# A nanobody against Microbacteriaceae acylphosphatase

The nanobody covers a patch of Microbacteriaceae acylphosphatase formed by two helices and their neighbouring loops. The helices present lysine and arginine alongside leucine and tyrosine, while the loops offer glycine, valine and proline. All structures and binding effects described here are computed, not measured.

Target sequence: MIRRHVLVSGHVQGVGYRYLARKHADRLGIAGWVRNLPDGRVEAEIEGEDAAVETMLRRLEAGPPGSRVTGLEVAERPLAEPAEGAARFQILR

Starting nanobody: DVQLVESGGGLVQPGGSLRLSCAASGFTSGIDYMGWFRQAPGKEREFIGAIDWEDGDTYYAVSEKGRFTISRDNSKNTLYLQMNSLRPEDTAVYYCAAYVIVDSGGTLTVDRYWGQGTLVTVSS

Numbering is sequential along each chain and follows no antibody scheme. Each trial mutates the template, meaning the best design so far, which stays in place unless a replacement is stated.

## 1. Y59H

The Y59H variant is predicted to bind on par with the template. In CDR2, Tyr59 lies against target Val15, Gly16 and Leu20 and hydrogen-bonds to the backbone of Pro65. Histidine keeps that bond and rests on Gly16 and Pro65, so a smaller polar ring appears sufficient. The template retains tyrosine.

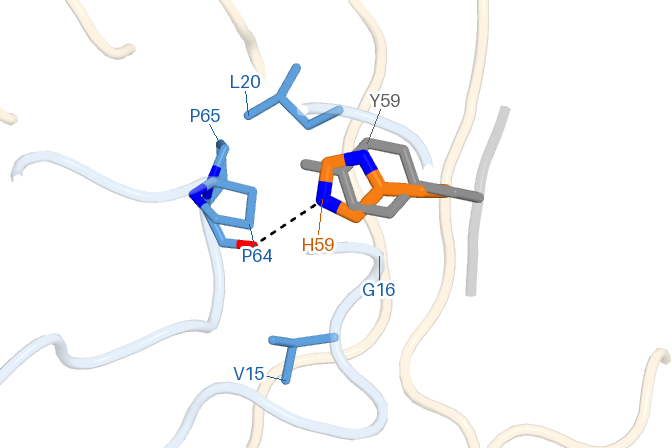
Y59H, with the old side chain in gray, the new one in orange, and target Val15, Gly16, Leu20 and Pro65 in blue. The close-ups each come from a single predicted structure, whose polar contacts are dashed; the text counts only contacts that most of the models share.

## 2. Y59T

Introduced into the binder, Y59T gives a lower predicted affinity. Threonine has a hydroxyl but is probably too short to reach the backbone of target Pro65 or replace the ring's packing. The variant has no reliable modelled placement to confirm this.

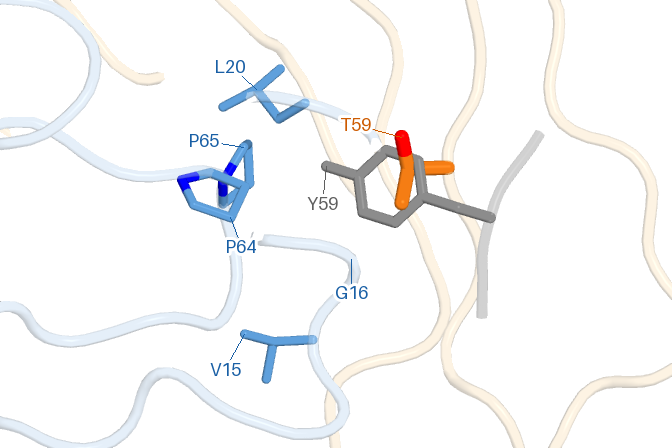
Y59T beside target Val15, Gly16, Leu20 and Pro65.

## 3. D57Q

Introducing D57Q sharply decreases predicted affinity. Asp57 in CDR2 forms a salt bridge with target Lys23. Glutamine is longer and neutral, so the lost charge pairing is a likely cause, although its own contacts are uncertain.

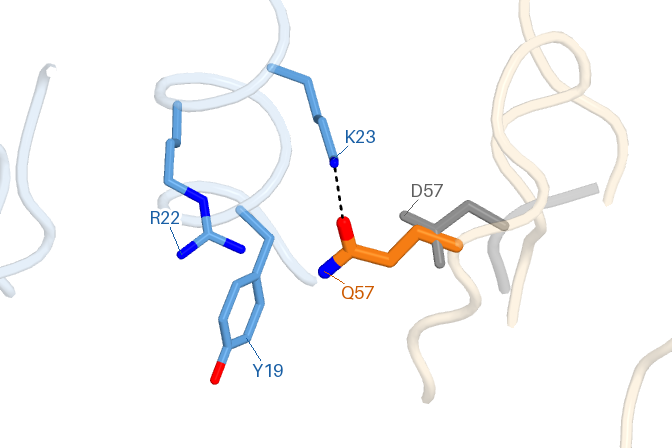
D57Q near target Tyr19, Arg22 and Lys23.

## 4. Y33I

The Y33I variant is expected to bind far more weakly than the template. Tyr33 in CDR1 sits against target Leu20 and Pro65. The variant cannot be placed with confidence, but a short, branched side chain plausibly fails to cover this nonpolar surface as a flat ring does.

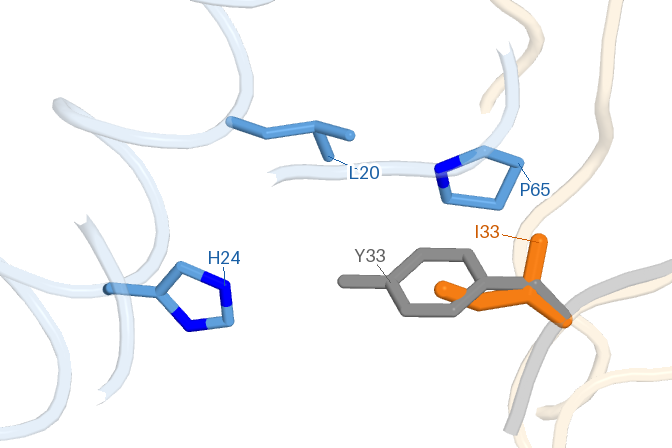
Y33I laid onto the earlier design's pose, with target Leu20, His24 and Pro65.

## 5. S29F and R112L

Together, S29F and R112L give a reduced computed affinity. Neither Ser29 in CDR1 nor Arg112 in CDR3 touches the target consistently, and the variant's binding geometry is unresolved. Both positions become hydrophobic, but the contacts do not explain the loss or assign it to either mutation.

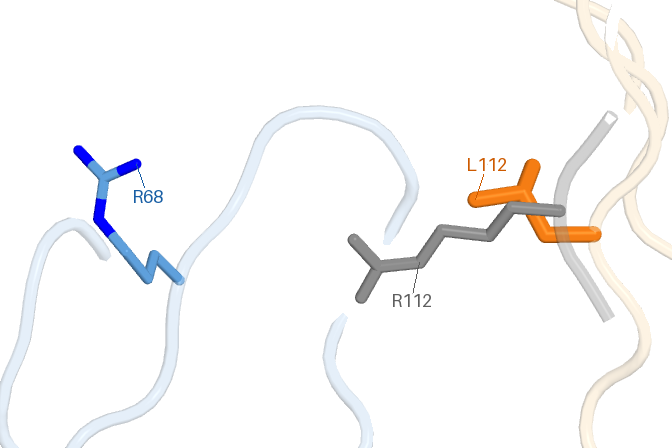
R112L near target Arg68.

## 6. Y33M and Y59W

Introducing Y33M with Y59W greatly lowers predicted affinity. Both tyrosines meet target Leu20 and Pro65. Methionine trades a ring for a flexible chain, and tryptophan adds bulk. Either could disturb the fit, and no dependable structure emerges to distinguish them.

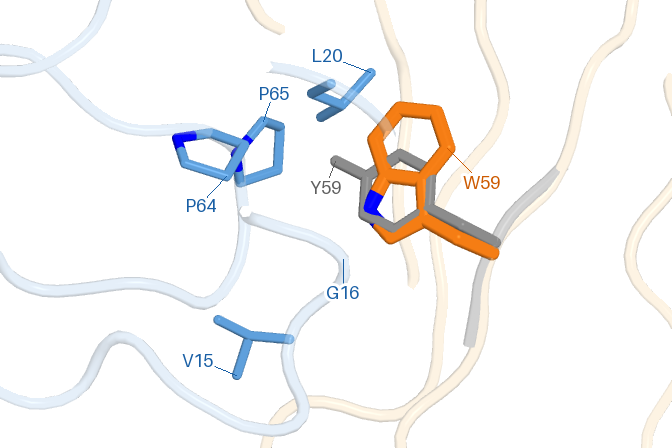
Y59W overlaid on the earlier design's pose, with target Val15, Gly16, Leu20 and Pro65.

## 7. Y33F

The Y33F variant is predicted to bind more weakly than the template. Phenylalanine retains the ring that meets target Leu20 and Pro65 and lacks only the hydroxyl. That group therefore seems to matter, though Tyr33 shows no hydrogen bond to the target and the variant's contacts are unsettled.

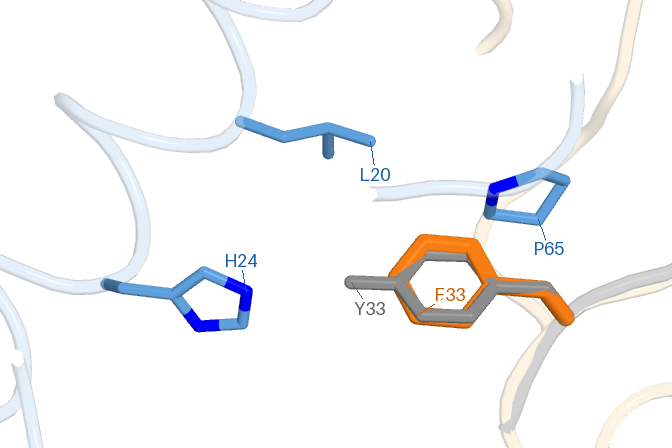
Y33F laid onto the earlier design's pose, with target Leu20, His24 and Pro65.

## 8. Y33F and T109S

Combined in the binder, Y33F and T109S give a diminished predicted affinity. Thr109 in CDR3 has no lasting target contact, and the variant's placement is uncertain. The result resembles Y33F alone, suggesting that removing threonine's methyl group does little to compensate.

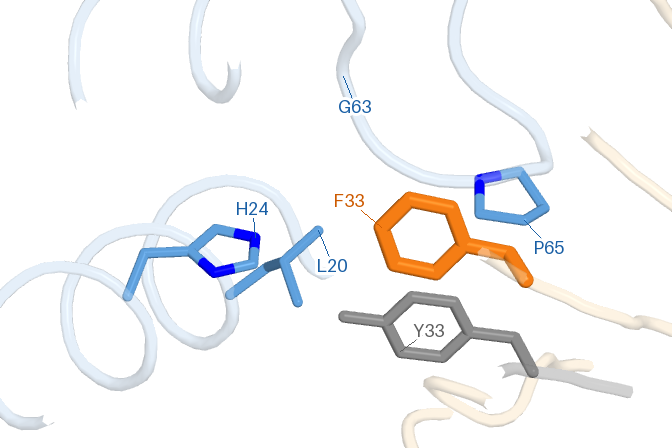
Y33F beside target Leu20, His24, Gly63 and Pro65.

## 9. D57Q and G106Y

Introducing D57Q and G106Y decreases modelled affinity. Position 57 again loses the charge that pairs with target Lys23, while Gly106 in CDR3, which only grazes target Arg58, gains a large ring. The drop is milder than with D57Q alone, so tyrosine may offset some of it, but there is no trustworthy geometry to show how.

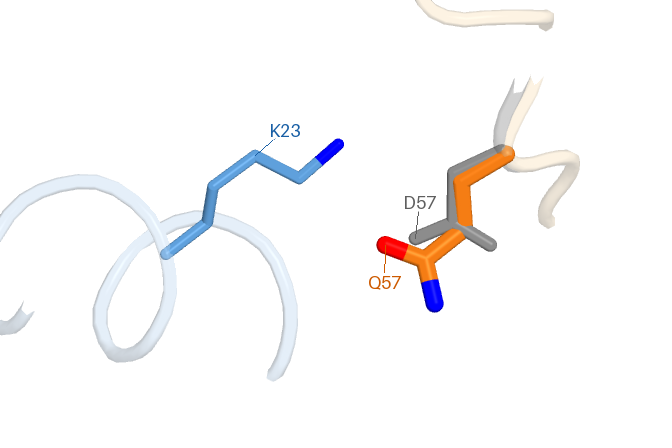
D57Q overlaid on the earlier design's pose, with target Lys23.

## 10. Y59H and V102R

The variant carrying Y59H and V102R is expected to bind more strongly, and it becomes the template. His59 keeps the hydrogen bond to the backbone of target Pro65 and lies against Leu20 and Pro65, giving up Val15 and Gly16. Framework Phe37 also loses its contact with target Gly66.

Since Y59H alone makes little difference, V102R in CDR3 probably contributes, by itself or together with histidine. Neither valine nor arginine engages the target steadily there, so the contacts leave the gain unexplained.

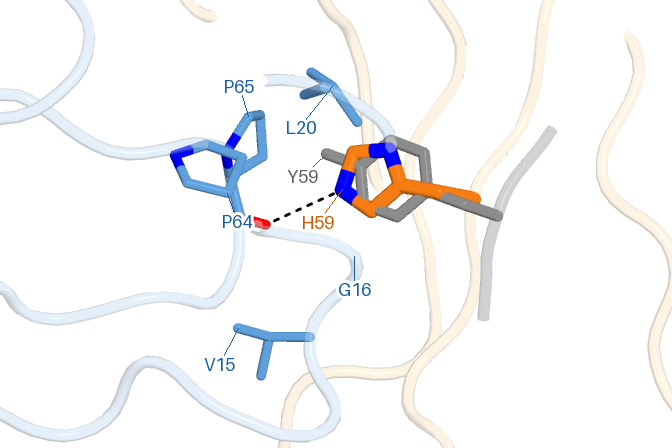
Y59H with target Val15, Gly16, Leu20 and Pro65.

## 11. Y99L

Introduced into the new template, Y99L gives a much lower predicted affinity. Tyr99 in CDR3 rests on target Pro65. Aromatic faces pair well with proline rings, and leucine probably cannot reproduce that fit, though its position is not reliably modelled.

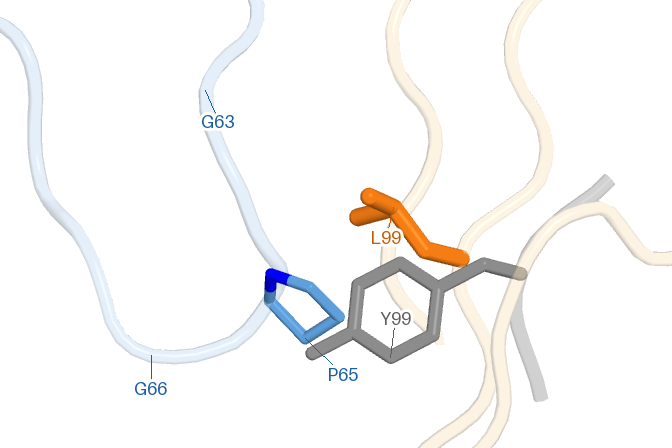
Y99L near target Gly63, Pro65 and Gly66.

## 12. Y33F

Introducing Y33F into this template steeply decreases computed affinity. Tyr33 still meets target Leu20 and Pro65, whereas the variant has no well-defined binding mode. The hydroxyl appears even more important in this background, perhaps because it helps orient the ring.

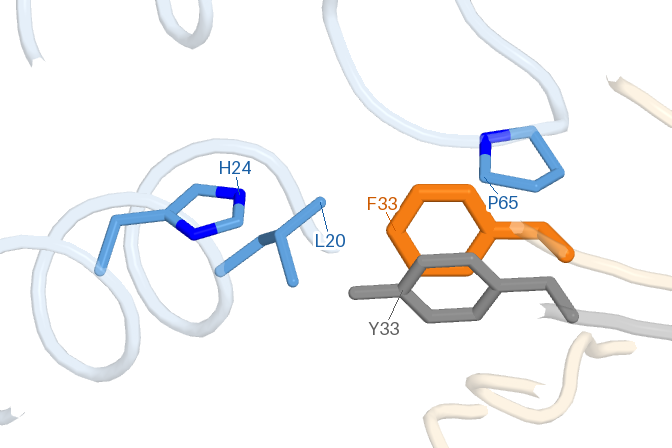
Y33F near target Leu20, His24 and Pro65.

## 13. Y33L and G106I

The variant with Y33L and G106I is predicted to bind far more weakly than the template. Leucine removes the ring facing target Leu20 and Pro65, and isoleucine adds branched bulk near target Arg58. The new contacts are uncertain. Earlier results make Y33L a plausible cause, but neither mutation is isolated.

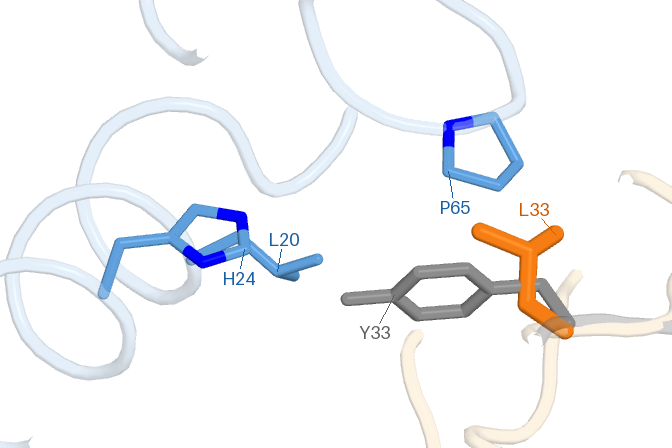
Y33L laid onto the earlier design's pose, with target Leu20, His24 and Pro65.

## 14. E54H

Placed in the binder, E54H gives an improved predicted affinity and is carried forward. Glu54 in CDR2 forms a salt bridge with target Arg27 in the starting design but only brushes it in the template, so there is little to lose. Histidine makes no persistent contact that would explain the gain. One possibility is less charge crowding beside binder Asp52, Asp55 and Asp57.

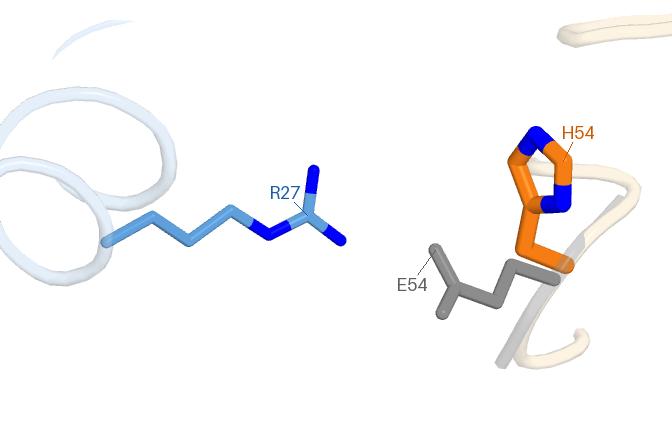
E54H near target Arg27.

## 15. G106Q

Introducing G106Q increases predicted affinity, and the variant becomes the template. Like glycine, glutamine has only marginal contact with target Arg58, but the backbone of neighbouring binder Gly105 gains a hydrogen bond to that arginine. Replacing a flexible glycine may settle CDR3 into a shape that allows this bond.

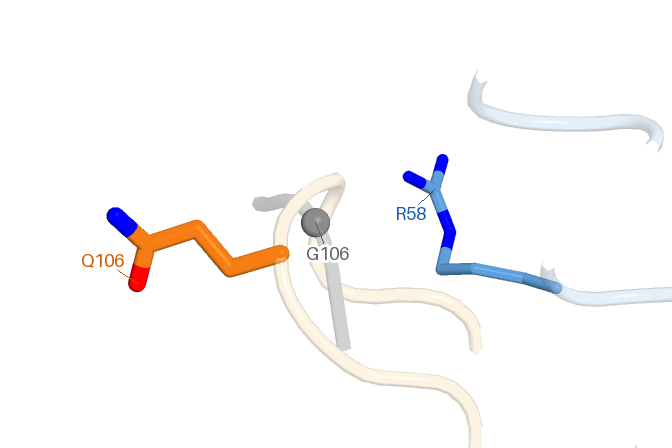
G106Q beside target Arg58.

## 16. Y33F and H59Y

The variant with Y33F and H59Y is expected to bind much more weakly than the template. Phe33 still lies against target Leu20 and Pro65. Tyr59 keeps the bond to the Pro65 backbone, while its packing shifts from Leu20 and Pro65 to target Val15, Gly16 and Pro64. The loss is consistent with earlier Y33F results, although this shift may also contribute.

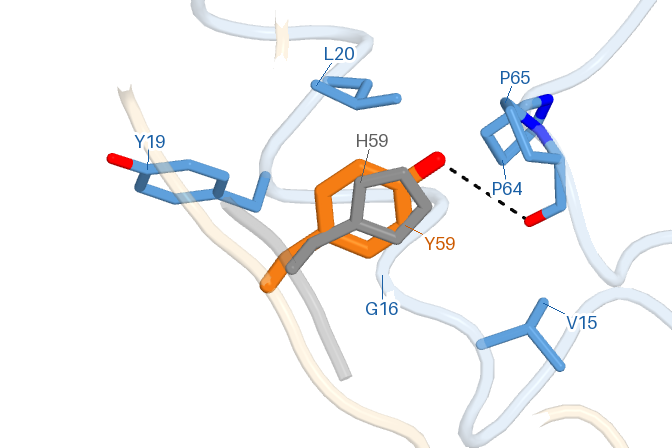
H59Y among target Val15, Gly16, Leu20, Pro64 and Pro65.

## 17. G105Y

Introduced into CDR3, G105Y gives a reduced predicted affinity. The backbone hydrogen bond to target Arg58 survives, so the contacts do not account for the decline. Glycine may permit a loop shape that tyrosine strains.

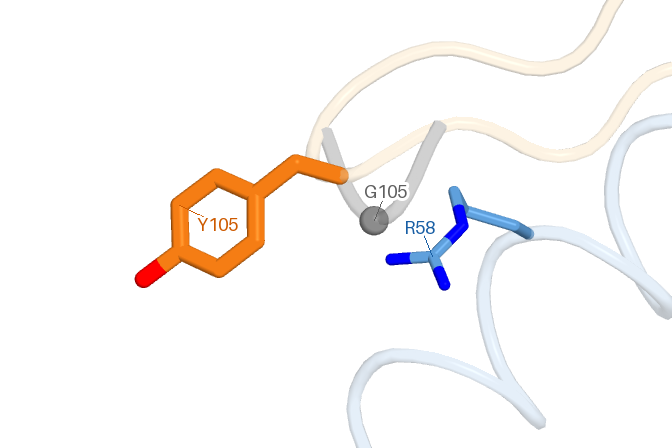
G105Y beside target Arg58.

## The best design

The design from trial 15 ranks highest and is predicted to bind far better than the start. It carries E54H, Y59H, V102R and G106Q, and its interface is modelled with confidence.

Final nanobody: DVQLVESGGGLVQPGGSLRLSCAASGFTSGIDYMGWFRQAPGKEREFIGAIDWHDGDTHYAVSEKGRFTISRDNSKNTLYLQMNSLRPEDTAVYYCAAYVIRDSGQTLTVDRYWGQGTLVTVSS

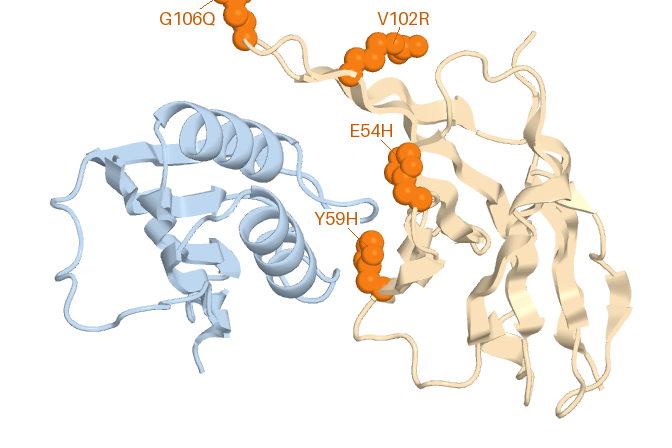
The final complex, with the target in pale blue, the binder in pale orange and side chains that differ from the start as orange spheres.

## What this target wants from a binder

The predictions favor rings around target Pro65, supplied by binder Tyr33, Phe47, His59 and Tyr99. Position 33 prefers tyrosine even over phenylalanine, and position 99 prefers it over leucine. Position 59 suits histidine or tyrosine, both of which pack while hydrogen-bonding to the target backbone.

The basic helices favor acidic partners. In the final model, binder Asp52 and Asp55 pair with target Lys23 and Arg27, Asp57 engages target Lys23 and Tyr19, and Asp103 pairs with target Arg58. Of these aspartates, only Asp57 is tested by mutation. Nearby position 54 does better with histidine than with another acid.

At the edges, binder Val62 makes a backbone hydrogen bond with target Gly14, and Leu108 rests on target Arg58 and Arg59. In CDR3, the predictions favor glycine at 105, glutamine at 106 and, alongside His59, arginine at 102. They disfavor replacing the central rings with nonaromatic side chains, neutralizing Asp57 and placing a bulky ring at 105.